Student: The target is a carrier domain-containing protein from Bacillota: MFESIKEIIIKIKEDESLRSTLTPESDLINDVGLDSLQMINFILEIEDRFGVEIVYEDLDYNSLLSIERFIDFLNGMEKKIG

The starting binder is this nanobody: QVQLVESGGGLVQAGGSLRLSCAASGSIFSVHAMGWYRQAPGKQRDFLAVILRNGSAYYADSVKGRFTISRDNAKNTAYLQMNSLKVEDTAVYYCAALARSDKVQIYWGQGTQVTVSS

A model of the two together, with the target as the first chain:
């Protein structure tokens, strides 16, 4: 999951240097710096990649404070079909 | 494939109000979010507000309480009501949309100038 999430972040930020600097502890808001529209794009890419349905307003702010916490959020979700 | 057209910009005195509109058209499967950004001369483009398909809205701290974003899903149109305008609000205002045509991507408008005079 981490490597797939990393590739999506690099794509959205258009910044290949993130390939070497992103870690499971990287903060999506304060370190990566996804603004609200980039975050929504990120969520949609995650939905397509992992076959889940995420409602943006249901995301807990704390789940965005590291990629590892975001993975925990994804693992706690029930997968949606279609 | 998706075109965004902003309108409603112009010159306004400090303390005044403006309402911007942004209409999305073209080959649209879905519009997931619409937002507004601005860019002042010599500065980076700044996020202002975003509104989701379900009507939930989020704002940058610098405009919270003064700006209100809304959307009309039937028309794929977003609005930005700007109140209590200050000289530092002077910028080119850009509409953005996160929309699916054949794939999901961010589309940008051409921008509209807002000038706030003292």
């Amino acid at each position: 999951m981490f490597e797939s999430i990393k590739e999506i972040i690099i794509k959205i930020k258009e910044d290949e240097s993130l390939r070497s600097t992103l870690t499971p502890e990287s903060d999506l808001i304060n370190d990566v710096g996804l603004d609200s529209l980039q975050m929504i794009n990120f969520i949609l890419e995650i939905e397509d990649r992992f076959g889940v349905e995420i409602v943006y307003e249901d995301l807990d702010y704390n789940s965005l404070l590291s990629i590892e916490r975001f993975i925990d959020f994804l693992n706690g979700m029930e997968k949606k079909i279609g | 494939q998706v075109q965004l057209v902003e309108s409603g910009g112009g010159l306004v005195q400090a303390g005044g109000s403006l309402r911007l509109s942004c209409a999305a058209s073209g080959s649209i499967f879905s519009v997931h979010a619409m937002g507004w950004y601005r860019q002042a001369p010599g500065k980076q483009r700044d996020f202002l507000a975003v509104i989701l398909r379900n009507g939930s809205a989020y704002y940058a701290d610098s405009v919270k309480g003064r700006f209100t974003i809304s959307r009309d899903n039937a028309k794929n149109t977003a609005y930005l009501q700007m109140n209590s305008l200050k000289v530092e609000d002077t910028a080119v205002y850009y509409c953005a949309a996160l929309a699916r045509s054949d794939k999901v991507q961010i589309y940008w408008g051409q921008g509209t100038q807002v000038t706030v005079s003292s």

How does it sit?

Tutor: It has no reliable placement on the target. All structures and outcomes here are computed predictions, with nothing measured. Numbering runs sequentially along each chain, without an antibody scheme.

Student: With the start as our template, what does A96L in CDR3 do? Ala96 has no known contacts.

Tutor: It is predicted to be deleterious. The binder remains unplaced, so contacts cannot explain why.

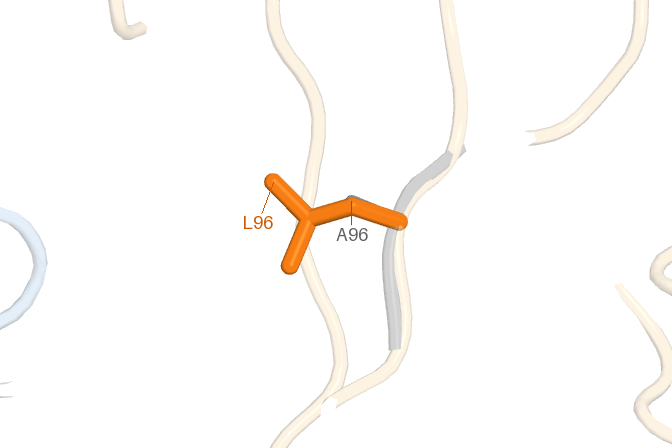
A96L, with the old binder laid onto the new pose and no target residue near enough to draw; close-ups show old side chains gray, new ones orange and target residues blue. In every panel, a dashed line is a polar contact in that particular model; the text counts only contacts that most of the models share.

Student: And S56T, at a CDR2 serine with no established partner?

Tutor: That is predicted to be neutral. The extra methyl group leaves the pose uncertain, and the template stays.

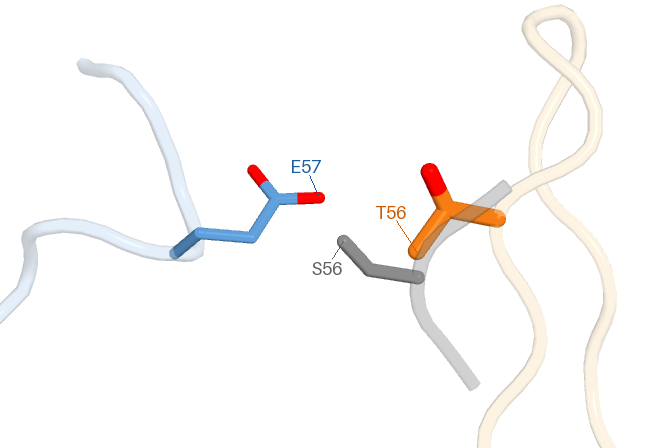
S56T with target Glu57.

Student: Ala33 in CDR1 has no defined contacts either. What about A33D?

Tutor: The modelled interaction gets weaker, still without a dependable pose. Added negative charge may suit this acidic target poorly.

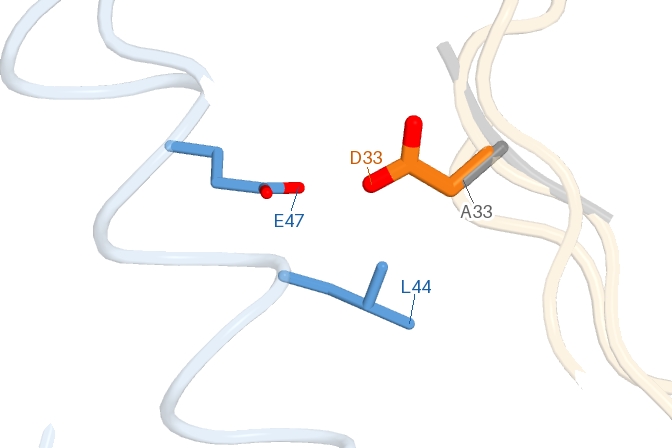
A33D with target Leu44 and Glu47, the old binder laid onto the new pose.

Student: Suppose S56T/A96P/L98I changes three residues with no known partners.

Tutor: The combination is predicted to be tolerated, without a gain, so it is not kept. Contacts do appear: Thr56 grazes target Glu57, Pro96 meets Leu37, and Ile98 rests against Leu37, Ile40 and Asn41.

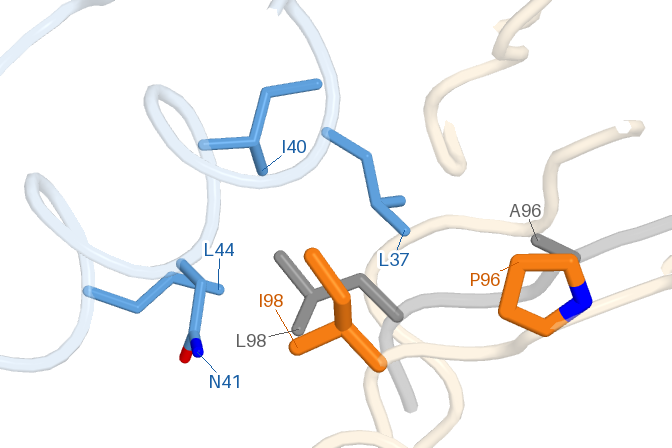
L98I and A96P with target Leu37, Ile40, Asn41 and Leu44.

Student: What of Y58Q/A96V/R100Q, in CDR2 and CDR3 of the still unplaced template?

Tutor: It is predicted to be harmful, and no pose settles. It removes an aromatic ring and a positive charge, but the changes cannot be judged separately.

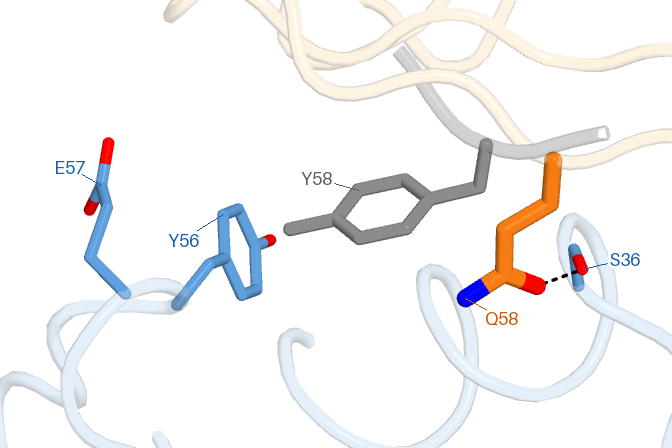
Y58Q with target Ser36, Tyr56 and Glu57.

Student: And Y58K alone, with Tyr58's partners still unknown?

Tutor: Trading the ring for a charge is predicted to be harmless but no help. Placement stays unresolved, and we keep the start.

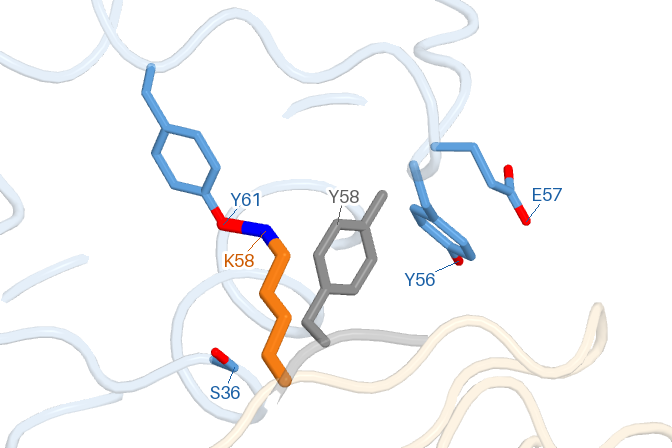
Y58K with target Ser36, Tyr56, Glu57 and Tyr61.

Student: I28T/N54G/S56T alters CDR1 and CDR2 residues without established contacts. How does it fare?

Tutor: This design is predicted to be beneficial and becomes the template. It takes a defined pose, with Thr56 against target Glu57, while Thr28 and Gly54 make no lasting contact. S56T alone was neutral, so the other changes probably contribute, perhaps through loop shape.

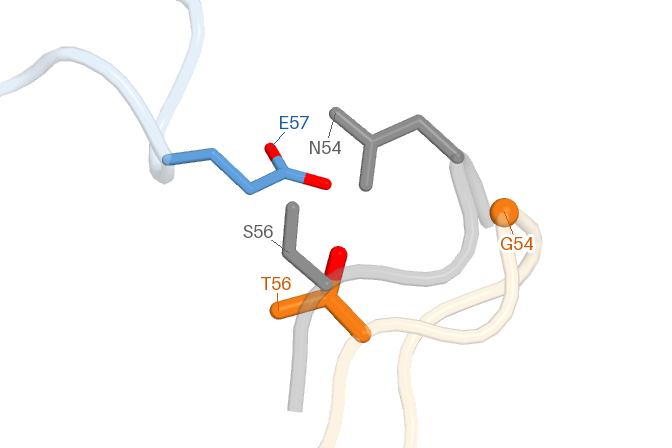
S56T and N54G with target Glu57.

Student: Now His32 touches target Leu44, Leu52 touches Ile40 and Glu57, and Arg100 forms a salt bridge with Asp48. What does H32Y/L52V/R100K do?

Tutor: The modelled interaction gets much weaker, and the pose is lost. Valine and lysine may fall short of the old partners, or tyrosine may crowd the site.

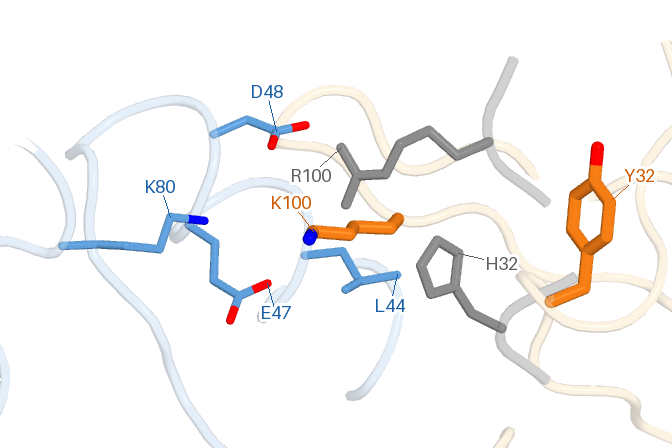
R100K and H32Y with target Leu44, Glu47, Asp48 and Lys80, the variant laid onto the earlier pose.

Student: Ile106 in CDR3 lies against target Leu37. What about I106T?

Tutor: It is predicted to be advantageous, and we carry it forward. Thr106 only brushes Leu37 and Asn41, and binder Leu98 loses contact with Leu44. A smaller, polar residue may sit more comfortably beside Asn41, though the contacts do not clearly explain the gain.

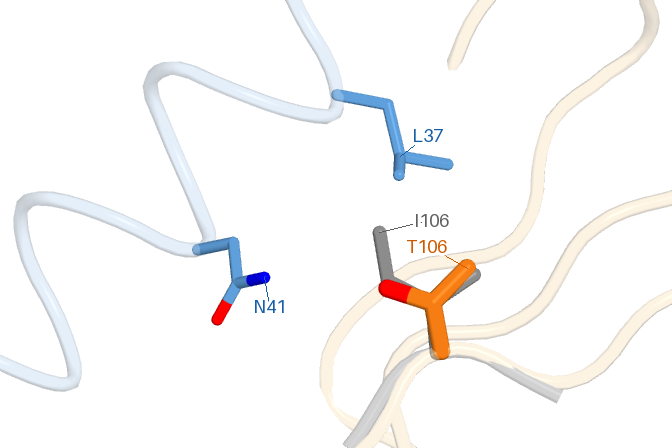
I106T with target Leu37 and Asn41.

Student: V50S/L52Y changes two CDR2 residues. Val50 touches target Ser36, Leu37 and Ile40, and Leu52 touches Ile40, Tyr56 and Glu57.

Tutor: The pair is predicted to be damaging. Ser50 hydrogen-bonds to Ser36 and keeps Leu37 but loses Ile40, while Tyr52 keeps only Ile40. The lost packing may outweigh the new bond.

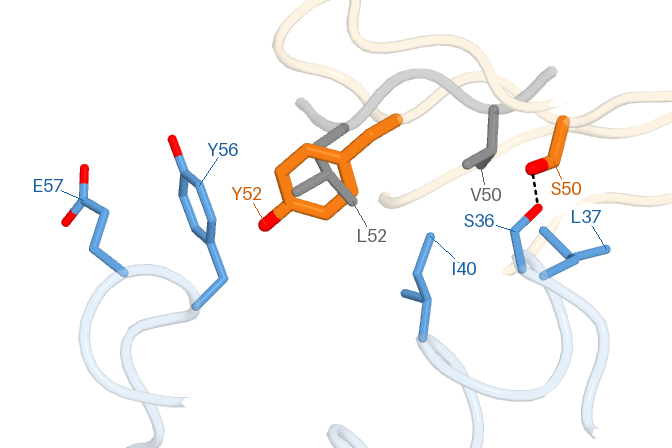
L52Y and V50S with target Ser36, Leu37, Ile40, Tyr56 and Glu57.

Student: Binder Tyr58 leans on target Tyr56. What happens with Y58F?

Tutor: The modelled interaction weakens. Phe58 retains Tyr56 and adds Ser36, and binder Leu98 regains Leu44, so the contacts offer no explanation. The hydroxyl may suit these partly polar surroundings.

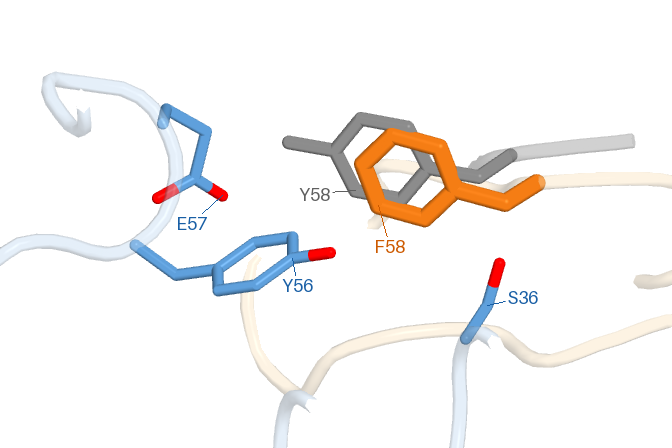
Y58F with target Ser36, Tyr56 and Glu57.

Student: And A33F/L98H? Ala33 touches target Ile40, and Leu98 covers Leu37, Ile40 and Asn41.

Tutor: That is predicted to be severely deleterious, leaving no trustworthy pose. Both changes put rings against the same stretch of target helix, where room may be scarce.

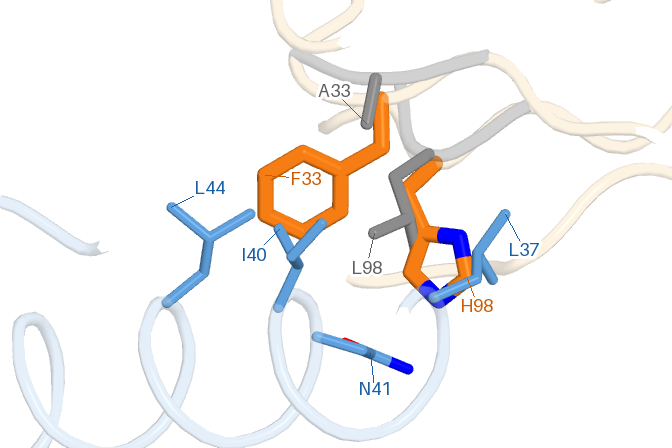
L98H and A33F with target Leu37, Ile40, Asn41 and Leu44, the variant laid onto the earlier pose.

Student: What about H32F/L52H, with His32 on target Leu44 and Leu52 on Ile40, Tyr56 and Glu57?

Tutor: It is predicted to be very harmful, and the placement dissolves. Flat, polar histidine may be a poor substitute for leucine beside Ile40, though Phe32 could also be responsible.

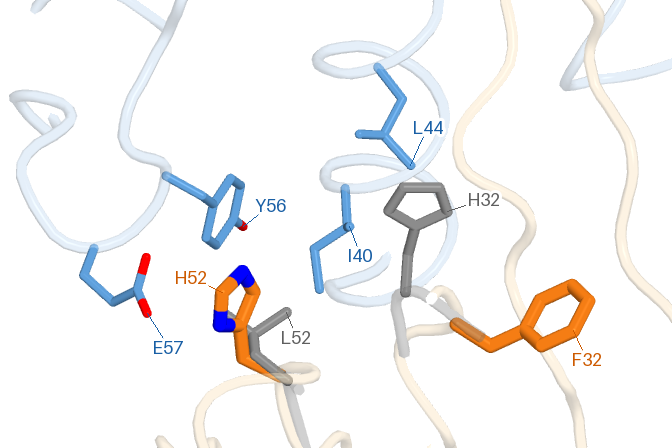
L52H and H32F with target Ile40, Leu44, Tyr56 and Glu57, the variant laid onto the earlier pose.

Student: And L52W alone, replacing the leucine on those same three target residues?

Tutor: The modelled interaction gets far weaker, with no settled pose. Tryptophan is hydrophobic too, so the fit at this position seems to depend on leucine's size and shape.

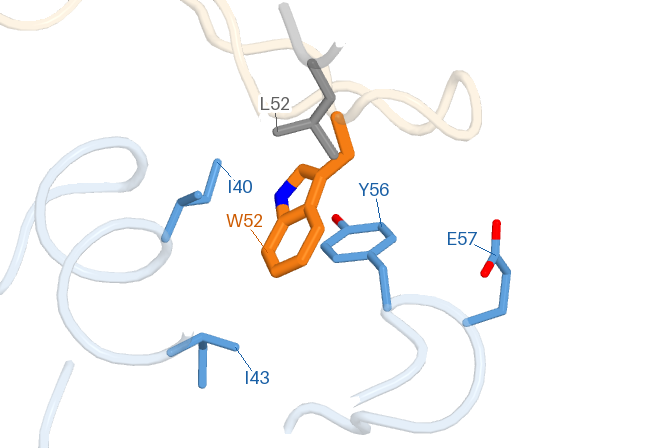
L52W with target Ile40, Ile43, Tyr56 and Glu57.

Student: G35V/L52Y changes that leucine along with CDR1 Gly35, which just grazes target Leu37. What follows?

Tutor: It is predicted to be highly damaging, and the binder loses its position. Tyr52 kept a pose alongside Ser50, so valine may crowd Leu37 here, or the smaller serine may have made room for the ring.

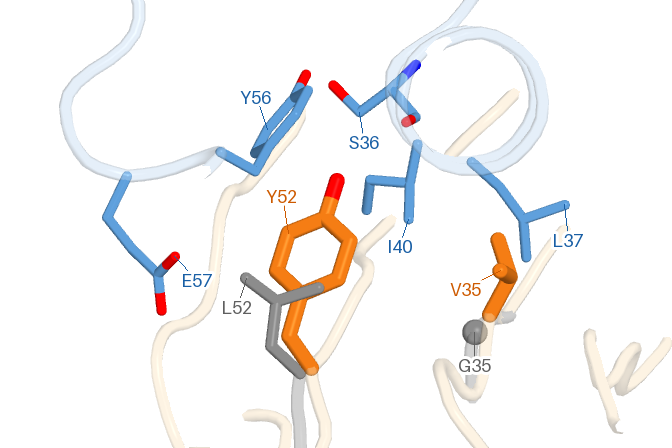
L52Y and G35V with target Ser36, Leu37, Ile40, Tyr56 and Glu57, the variant laid onto the earlier pose.

Student: How about V50L/R100N? Val50 meets target Ser36, Leu37 and Ile40, and Arg100 pairs with Asp48.

Tutor: A large loss is predicted in the interaction, and no convincing pose remains. Asparagine cannot form the salt bridge, and leucine may be too long for position 50. Either could be the cause.

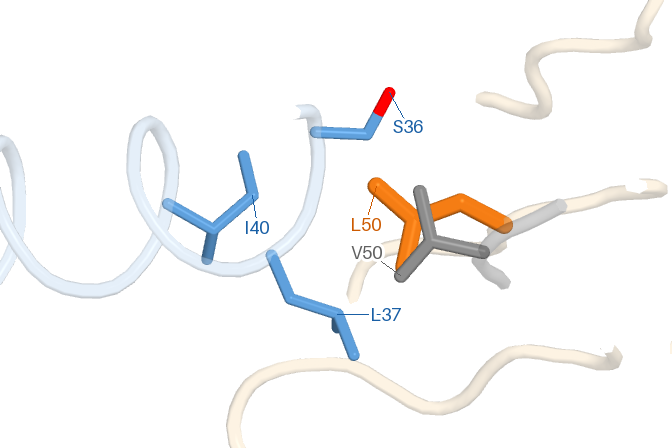
V50L with target Ser36, Leu37 and Ile40.

Student: His32 still rests on target Leu44. What does H32K do?

Tutor: It is predicted to be helpful and enters the template. Lys32 keeps the Leu44 contact. Binder Arg100 gains a salt bridge with Glu47 and a hydrogen bond to Leu44's backbone, Val104 reaches Glu45, and Lys103 no longer sits near the like charge of target Lys11. Lysine's flexible chain and positive tip plausibly suit a leucine bordered by acidic residues.

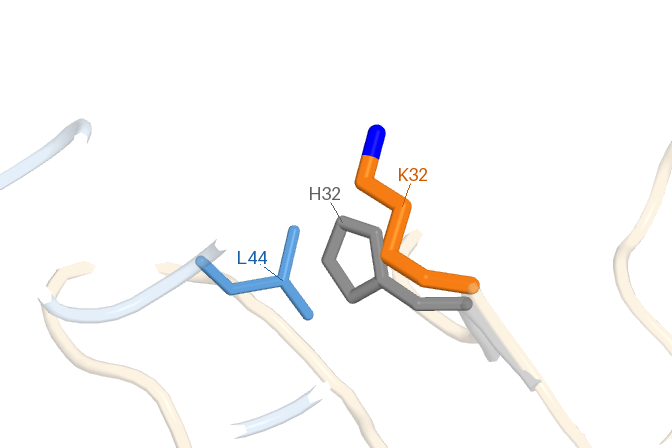
H32K with target Leu44.

Student: And V50T/L98V? Val50 touches target Ser36, Leu37 and Ile40, while Leu98 spans Leu37, Ile40, Asn41 and Leu44.

Tutor: The modelled interaction gets stronger, and both changes are kept. Thr50 sits against Ser36 and Leu37, hydrogen-bonding to the serine and to Leu37's backbone. Val98 retains Leu37 and Asn41. Binder Ala33 now meets Ile40 and Val104 meets Asn41, while Phe47 leaves Ser36. Threonine offers valine's shape with a hydroxyl, and the shorter Val98 may let its neighbours approach, but neither change is tested alone.

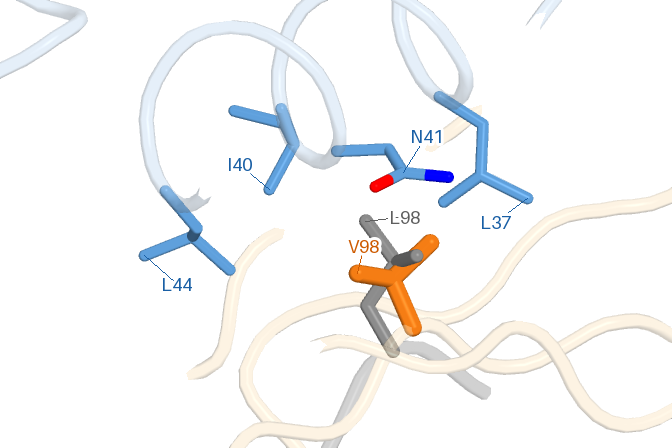
L98V with target Leu37, Ile40, Asn41 and Leu44.

Student: Which design is best overall?

Tutor: That last one, I28T/H32K/V50T/N54G/S56T/L98V/I106T. It has a confidently modelled interface and is predicted to be far better than the start: QVQLVESGGGLVQAGGSLRLSCAASGSTFSVKAMGWYRQAPGKQRDFLATILRGGTAYYADSVKGRFTISRDNAKNTAYLQMNSLKVEDTAVYYCAAVARSDKVQTYWGQGTQVTVSS

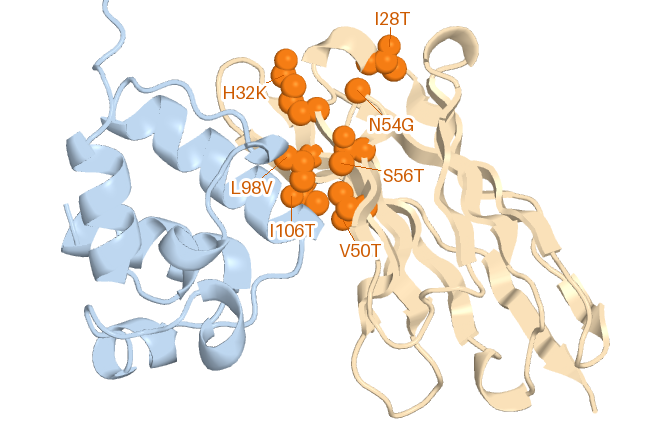
The final complex, target pale blue and binder pale orange, with side chains that differ from the start as orange spheres.

Student: So what does this target want from a binder?

Tutor: The predictions favor compact side chains over the target's helical patch of Leu37, Ile40 and Leu44: Ala33, Leu52 and Val98, with Val104 alongside. Around it they favor hydroxyls, with Thr50 hydrogen-bonding to target Ser36, Thr56 to Glu57, Thr106 to Asn41 and framework Tyr37 to Asp35. Binder Tyr58 lies against target Tyr56 and does better than phenylalanine. Positive residues suit the acidic end of the helix, where Arg100 pairs with Glu47 and Asp48 and Lys32 rests on Leu44.

The predictions argue against replacing Leu52, especially with tryptophan, and against aspartate at 33. On the less certain evidence of combined changes, they also disfavor rings at 32, 33 or 98, extra bulk at 35 or 50, and giving up Arg100.